Q: Let's work through a minibinder of 65 residues, one candidate at a time. The target is a STAS-like domain-containing protein from Gammaproteobacteria, and the sequence shown may be just one domain of it.
Target: MMQTIYVKDFSQYPGPRYIKDGKASGEEFRDTILIPAIRKDPSLILNLDGTEGYGSSFLEETFGGAIRKGIEAEVILNIVNNLVSEDDPDIIYEIKNYVEKEIGIQMSKGQ
Starting binder: SVDLEALFRLLQRHAAAEDLEVDRGDFERFLRWARERNFTGKDRIAHADLFARILAREARRAARQ

Folding the sequences together gives this model.
């Protein structure tokens, strides 16, 4: 089963990091949409097109935060390698950097 | 109500992370953008990052022309 998840269906304004910070947070998207969807199909496609843009805090909490929440790094890397972002391809690079940074942090803690 | 000068400085700080200087006109545009989306209080603070990145992307696209 392949599913495509459109972030625009969650919000046109994905900006803040935490639910306590405001609407359309990375924490909310990660916990209520992304992680449940990964558990159903870890090969899912995320489509980032159609929003007004992305806050850096949203992106880091969504993708780096998924690793912090225990999703395997290989699963997140595969999702990032298949991201659709025709509106702004540069954010794919930004997301890869957040994920790689978090992987490095986890390796330094776990040995 | 939110201190507007503090909010302006916050927008400036986010824009600086994108190598962009913003002025009062940009701030007025931010306030309008937030108002149209019913962002008040914490929501304006929380979305300043996103708006600064909208401005930065526009500036980069303009520089490519």
């Amino acid at each position: 089963m392949m599913q495509t998840i459109y972030v625009k269906d969650f919000s046109q304004y994905p900006g803040p990091r935490y639910i306590k910070d405001g609407k359309a947070s990375g924490e909310e998207f990660r916990d209520t949409i992304l992680i449940p969807a990964i558990r159903k199909d870890p090969s899912l496609i995320l489509n980032l097109d159609g929003t007004e843009g992305y806050g850096s805090s949203f992106l880091e909490e969504t993708f780096g935060g998924a690793i912090r929440k225990g999703i395997e790094a290989e699963v997140i890397l595969n999702i990032v390698n298949n991201l659709v972002s025709e509106d702004d391809p540069d954010i794919i690079y930004e997301i890869k950097n957040y994920v790689e940074k978090e992987i490095g942090i986890q390796m330094s803690k776990g040995q | 109500s939110v201190d507007l000068e503090a909010l302006f400085r916050l927008l400036q700080r986010h824009a600086a992370a994108e190598d962009l200087e913003v002025d009062r006109g940009d701030f007025e545009r931010f306030l309008r953008w937030a108002r149209e989306r019913n962002f008040t209080g914490k929501d304006r603070i929380a979305h300043a990052d996103l708006f600064a990145r909208i401005l930065a992307r526009e500036a980069r696209r303009a520089a490519r022309q």
Where does the binder sit?

A: Mostly on two loops of the target and the helix ends beside them. One loop runs through Y13, P14, G15 and P16 towards K23; the other runs from E52 to G55 and leads into a helix at S56. The binder covers them with its second helix, the loop after it and its long third helix. W33 and R37 (helix 2) meet target Y13 and E52, F39 (loop) meets Y13 and K23, and helix 3 supplies D43, A46, H47, D49, L50, R53, I54 and R57. Everything here is computed, not measured: a structure prediction model supplies the poses, and its scoring of the interface supplies each verdict on binding.

Q: Start with helix 3, where L50 touches target Y13, P14, G15, G53 and Y54. Is L50N likely to make the binder stickier?

A: No, it is predicted to be less sticky, so the starting design stays the reference. L50 is a greasy side chain resting between both target loops. The model can't place N50 firmly enough for its contacts to be read. A likely reason is that a polar amide is a poor substitute for leucine beside Y13 and Y54.

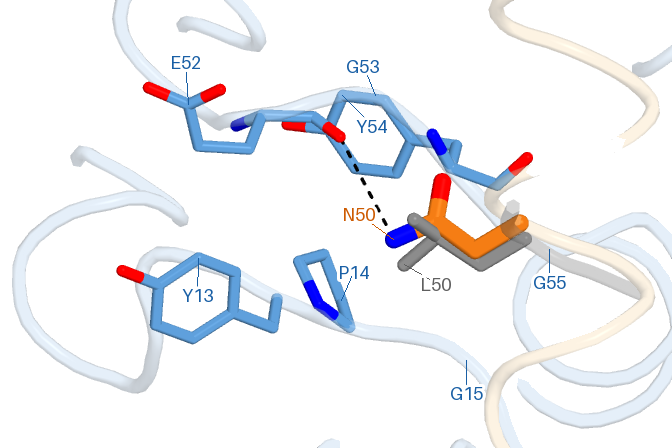
Close-up of L50N, old side chain gray, new one orange, with target residues Y13, P14, G15, E52, G53, Y54 and G55 in blue. Dashes in these pictures mark polar contacts in a single prediction; the text follows the consensus of the predictions, so the two can differ.

Q: Next, F39 in the loop before helix 3, which lies against target Y13 and K23. What is the net effect of F39W?

A: A predicted net loss in binding; the reference is unchanged. Both side chains are aromatic, so aromaticity alone isn't enough here. W39 has no reliably modelled position, and the larger ring system may simply not fit the space F39 fills.

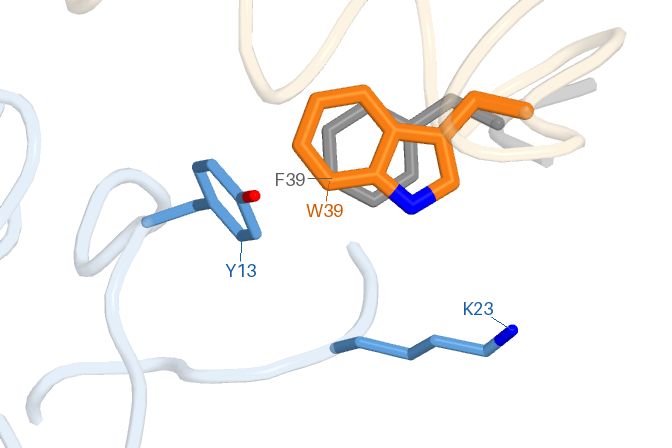
Close-up of F39W with target residues Y13 and K23.

Q: D49, on helix 3, hydrogen-bonds to the S56 side chain and to the backbone of S56 and S57, and also touches G55. What is D49E likely to do to binding?

A: Likely enhance it, by the model's reckoning, so E49 is carried forward into the reference. The acid remains but gains a methylene of length. E49 keeps its hydrogen bonds to S56, side chain and backbone, and now lies against S56 as well as G55. It gives up the bond to the S57 backbone, and neighbouring L50 loses touch with P14 and G15. The longer reach may suit S56 better, though the contacts show losses as well as gains.

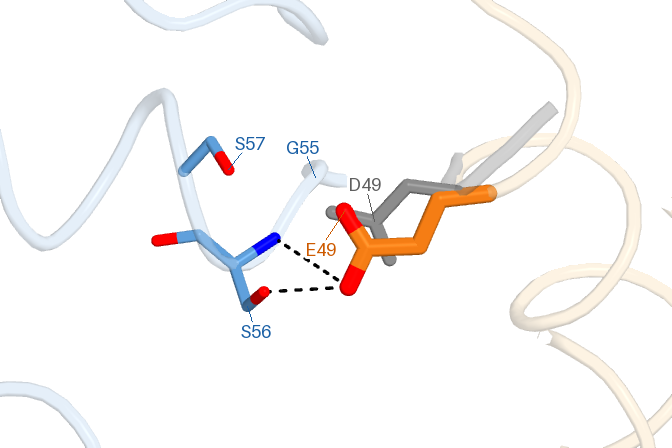
Close-up of D49E with target residues G55, S56 and S57.

Q: Now helix 1, where A17 has no steady contact with the target. In which direction does A17E push binding?

A: Nowhere, according to the prediction; it stays put, and the reference keeps A17. E17 makes no steady target contact either. A new charge this far from the interface plausibly has nothing to act on.

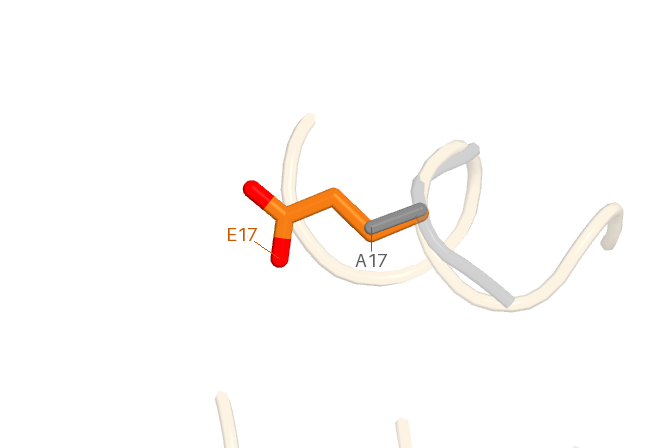
Close-up of A17E, with no target residue close enough to be drawn.

Q: Here is a double candidate on helix 3: K42Q/E49D. K42 sits at the edge of the site near target D21, and the second swap restores the original aspartate. Is it worth synthesizing if the goal is a gain in predicted binding?

A: No, it is predicted to bind less well, so K42 and E49 both stay. Q42 only skims K20 and D21. D49 keeps its hydrogen bonds to S56 but loses the closer contact with G55 and S56, while L50 regains P14 and G15. The shorter acid may be the problem, but with two swaps together this candidate can't say which one matters.

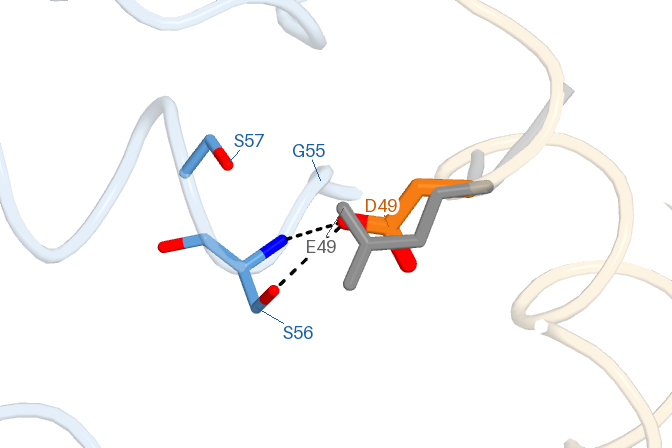
Close-up of the E49D part of K42Q/E49D, with target residues G55, S56 and S57.

Q: G41 is near the start of helix 3 and doesn't steadily touch the target. Is G41P likely to make the binder stickier?

A: Yes, it is predicted to be stickier, and P41 joins the reference. P41 makes no steady target contact either, so the interface doesn't explain the gain. One possibility is that proline, much more rigid than glycine, helps hold the start of the helix in shape.

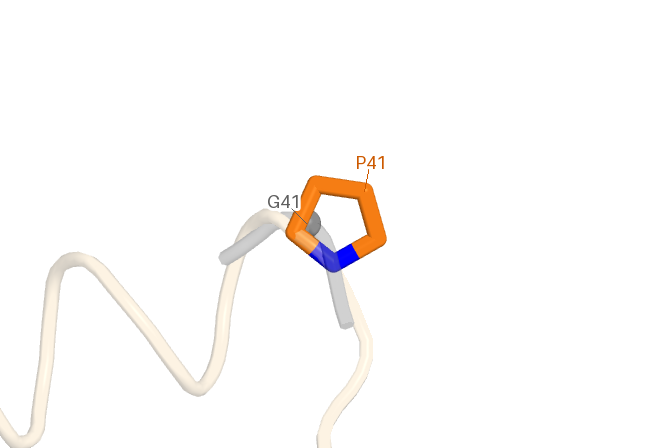
Close-up of G41P, with no target residue close enough to be drawn.

Q: R37, on helix 2, lies against target Y13 and forms a salt bridge with E52. What is the net effect of R37L?

A: A net loss in binding is predicted, and R37 stays. L37 still rests on Y13, but it has no charge to pair with E52. The lost salt bridge is the likely reason.

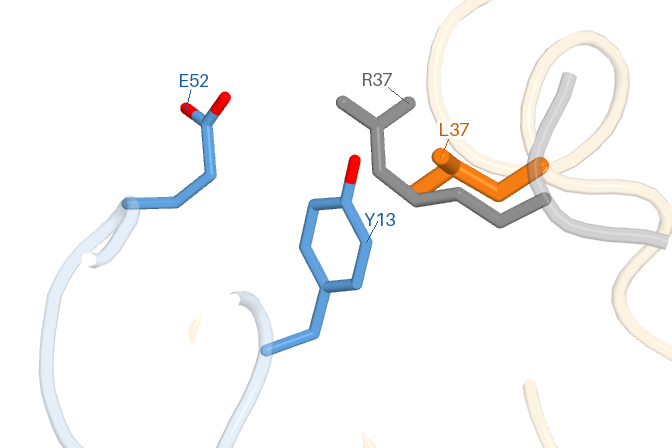
Close-up of R37L with target residues Y13 and E52.

Q: Two neighbours on helix 3 change together in E49K/L50S. What is that likely to do to binding?

A: Likely diminish it, and by a large margin in the model; the reference stands. E49 had been bonded to S56, and L50 had been resting on Y13, G53 and Y54. Neither K49 nor S50 is placed with any confidence. The pair reverses a charge and removes a greasy contact, and either could hurt, but their shares can't be separated.

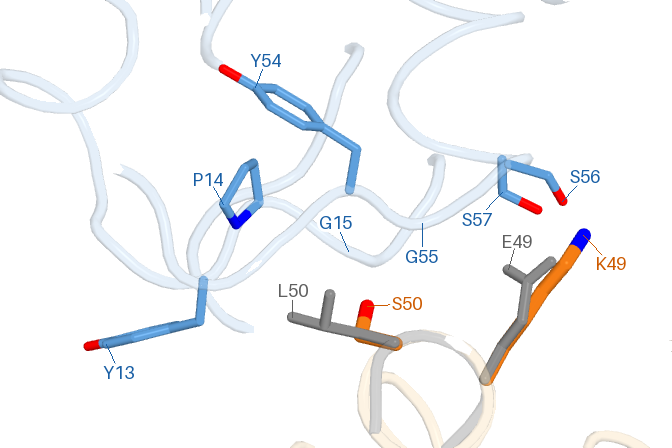
Close-up of E49K/L50S, laid onto the earlier design's pose, with target residues Y13, P14, G15, Y54, G55, S56 and S57.

Q: Take E49D by itself, then, with K42 left alone. In which direction does it push binding?

A: Downward, the model predicts, so E49 remains. D49 keeps its hydrogen bonds to S56 and its contact with G55, but no longer lies against S56; L50 picks up P14. Here the shorter acid is the only change, so it is enough to lower predicted binding without any help from position 42. Reach seems to matter as well as charge.

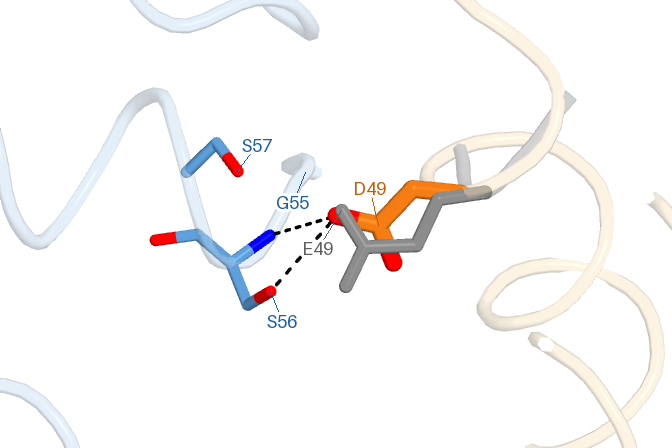
Close-up of E49D alone, with target residues G55, S56 and S57.

Q: The next candidate is E49K/R61W. R61, towards the far end of helix 3, hydrogen-bonds to the backbone of target D87. Is it worth synthesizing if the goal is a gain in predicted binding?

A: No, it is predicted to bind far less well, and the reference keeps both residues. Neither K49 nor W61 gets a dependable position in the model. Lysine replaces the acid that bonded to S56, and tryptophan replaces the arginine that reached D87. Either loss might contribute; the candidate doesn't separate them.

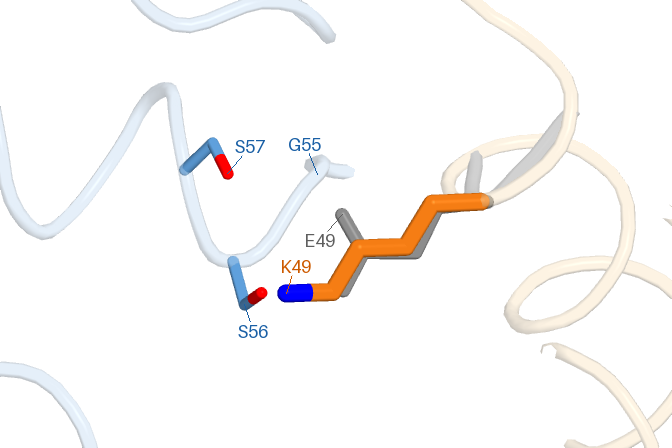
Close-up of the E49K part of E49K/R61W, laid onto the earlier design's pose, with target residues G55, S56 and S57.

Q: H47 hydrogen-bonds to the backbone of target Y13 and K23 and touches P16, while I54, about two turns further along helix 3, rests on E52. Is H47Y/I54R likely to make the binder stickier?

A: No, it is predicted to be far less sticky, so H47 and I54 stay. Y47 keeps the bond to the K23 backbone but loses the one to Y13. R54 does gain a salt bridge with E52, yet F39 and D43 lose their packing against K23, and R57 loses its bond to the E52 backbone. The bulkier Y47 may disturb the K23 side of the site, but the two swaps can't be told apart.

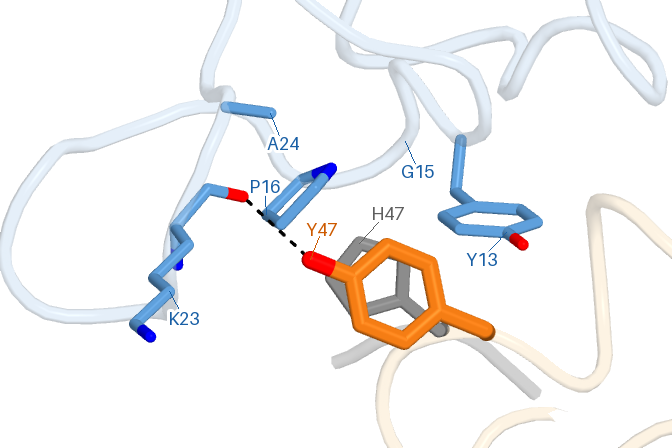
Close-up of the H47Y part of H47Y/I54R, with target residues Y13, G15, P16, K23 and A24.

Q: Back to L50, this time with another greasy residue. What is the net effect of L50M?

A: No net effect is predicted, and L50 stays in the reference. M50 touches Y13, G53 and Y54 as leucine does, and adds P14, G15, E52 and G55. Those extra contacts bring no predicted gain. Both side chains are nonpolar and similar in size, which may be why they are interchangeable.

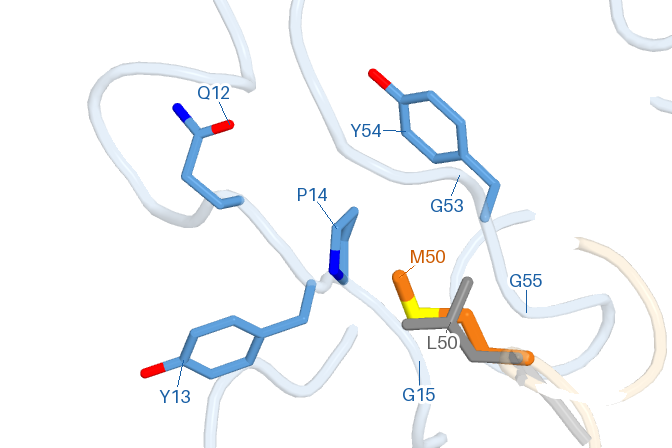
Close-up of L50M with target residues Q12, Y13, P14, G15, G53, Y54 and G55.

Q: K42 now hydrogen-bonds to the backbone of target K20 and lies against D21. What is K42D likely to do to binding?

A: Likely nothing, by the model's estimate; the reference keeps K42. D42 loses the bond to K20 and only grazes D21, an acid like itself. Since predicted binding holds steady, the lysine's contacts at this edge probably contribute little.

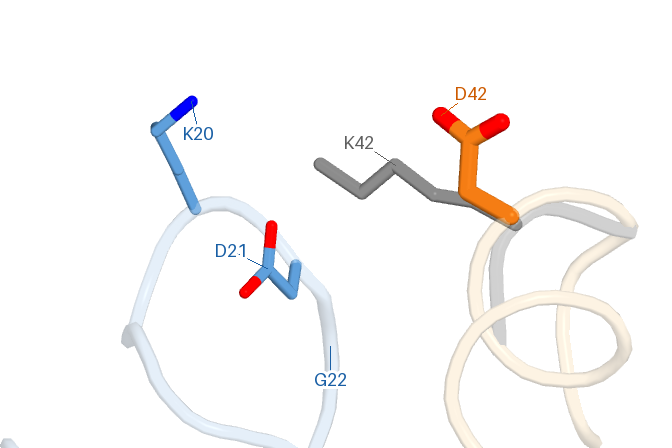
Close-up of K42D with target residues K20, D21 and G22.

Q: D19G/R44M pairs a swap in the loop after helix 1 with one on helix 3. Neither original residue steadily touches the target. In which direction does it push binding?

A: Upward, the model predicts, so G19 and M44 both enter the reference. Neither new residue makes a steady target contact, so the contacts don't explain the gain. An effect on the binder's own fold is possible, but which swap matters is unknown.

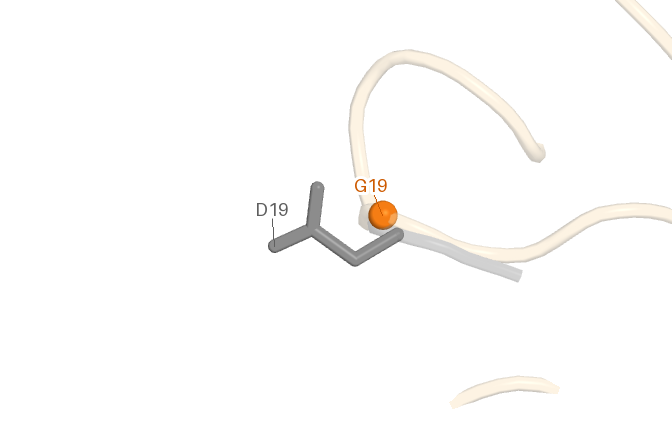
Close-up of the D19G part of D19G/R44M, with no target residue close enough to be drawn.

Q: Position 49 again: E49P puts a proline in the middle of helix 3. Is it worth synthesizing if the goal is a gain in predicted binding?

A: No, it is predicted to bind far less well, and E49 stays. P49 has no steady target contact, so the bonds to S56 are gone. Elsewhere, D43 loses a salt bridge with K23, R53 its contact with S56, and R57 its bond to the E52 backbone. New bonds from the binder's own backbone at R37 and N38 to K23 don't make up for it. Proline tends to disrupt the middle of a helix, which would fit such widespread losses.

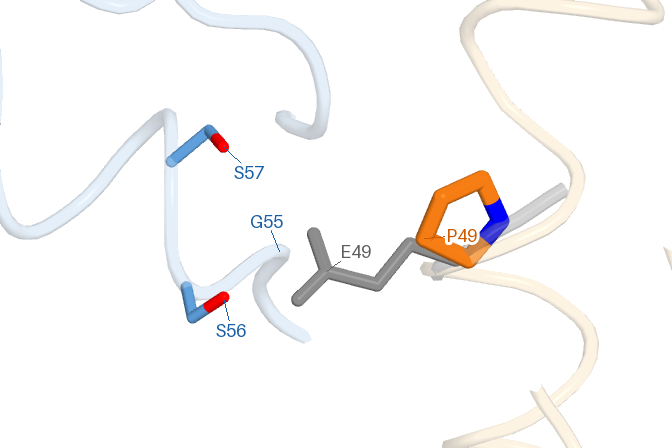
Close-up of E49P with target residues G55, S56 and S57.

Q: Consider A46 on helix 3, which rests on target P16. Is A46G likely to make the binder stickier?

A: Yes, it is predicted to be stickier, and G46 is carried forward. G46 makes only slight contact with G15, P16 and D21. E49 gains a hydrogen bond to the S57 backbone, while K42 loses its bond to the K20 backbone. Removing the methyl group may let the helix settle better against the loop, though glycine usually makes a helix less stable.

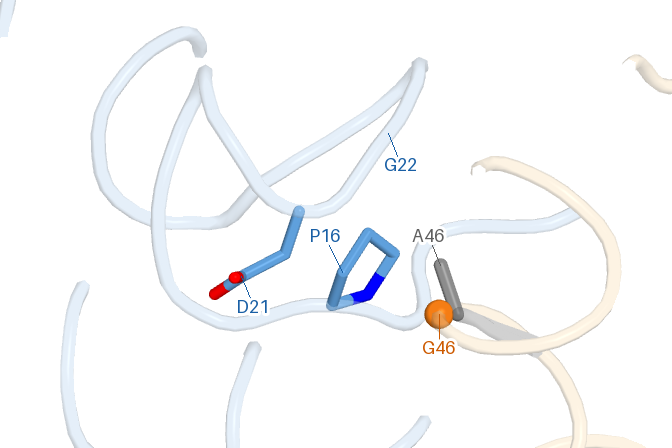
Close-up of A46G with target residues P16, D21 and G22.

Q: So which design is the overall best?

A: The last reference, which carries D19G, G41P, R44M, A46G and D49E. It is predicted to bind far better than the starting design.
Final binder: SVDLEALFRLLQRHAAAEGLEVDRGDFERFLRWARERNFTPKDMIGHAELFARILAREARRAARQ

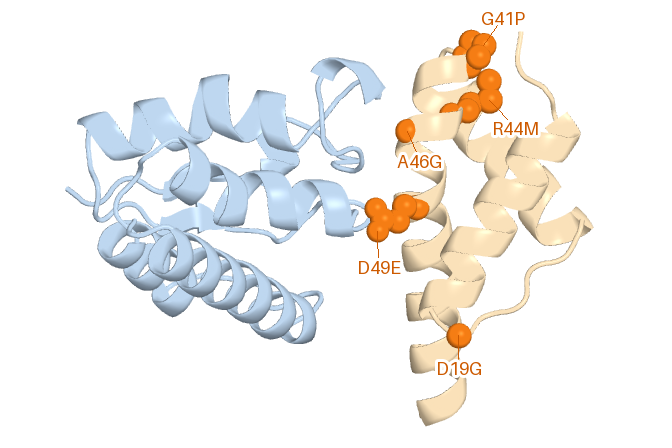
The whole final complex, target pale blue and binder pale orange, with the side chains that differ from the start as orange spheres.

Q: What does this target want from a binder?

A: The predictions favor a long acid at 49, where glutamate bonds to S56 and S57. Aspartate is predicted to be weaker there, proline far worse, and lysine appears only in double candidates that fare badly. Position 50 wants a greasy side chain against Y13, G53 and Y54: leucine and methionine do equally well, asparagine does worse, and serine was seen only alongside E49K. Position 37 wants a positive charge for E52 as well as contact with Y13, and position 39 favors phenylalanine over tryptophan.

At 46, near P16, the smaller glycine is favored over alanine. H47 and I54 are best kept, though they were only changed together, and the same caution covers R61, changed only with E49K. W33, D43, R53 and R57 hold contacts in the final model but were never swapped, so their importance is inferred from the pose alone.

Position 42 appears tolerant, since aspartate does as well as lysine. Away from the interface, proline at 41 is favored, as is the G19 and M44 pair, for reasons the contacts don't show. The things to avoid are a shortened or reversed charge at 49, a polar residue at 50, and proline in the middle of helix 3. Extra contacts alone are no guide either: M50 gains several and is predicted to bind no better.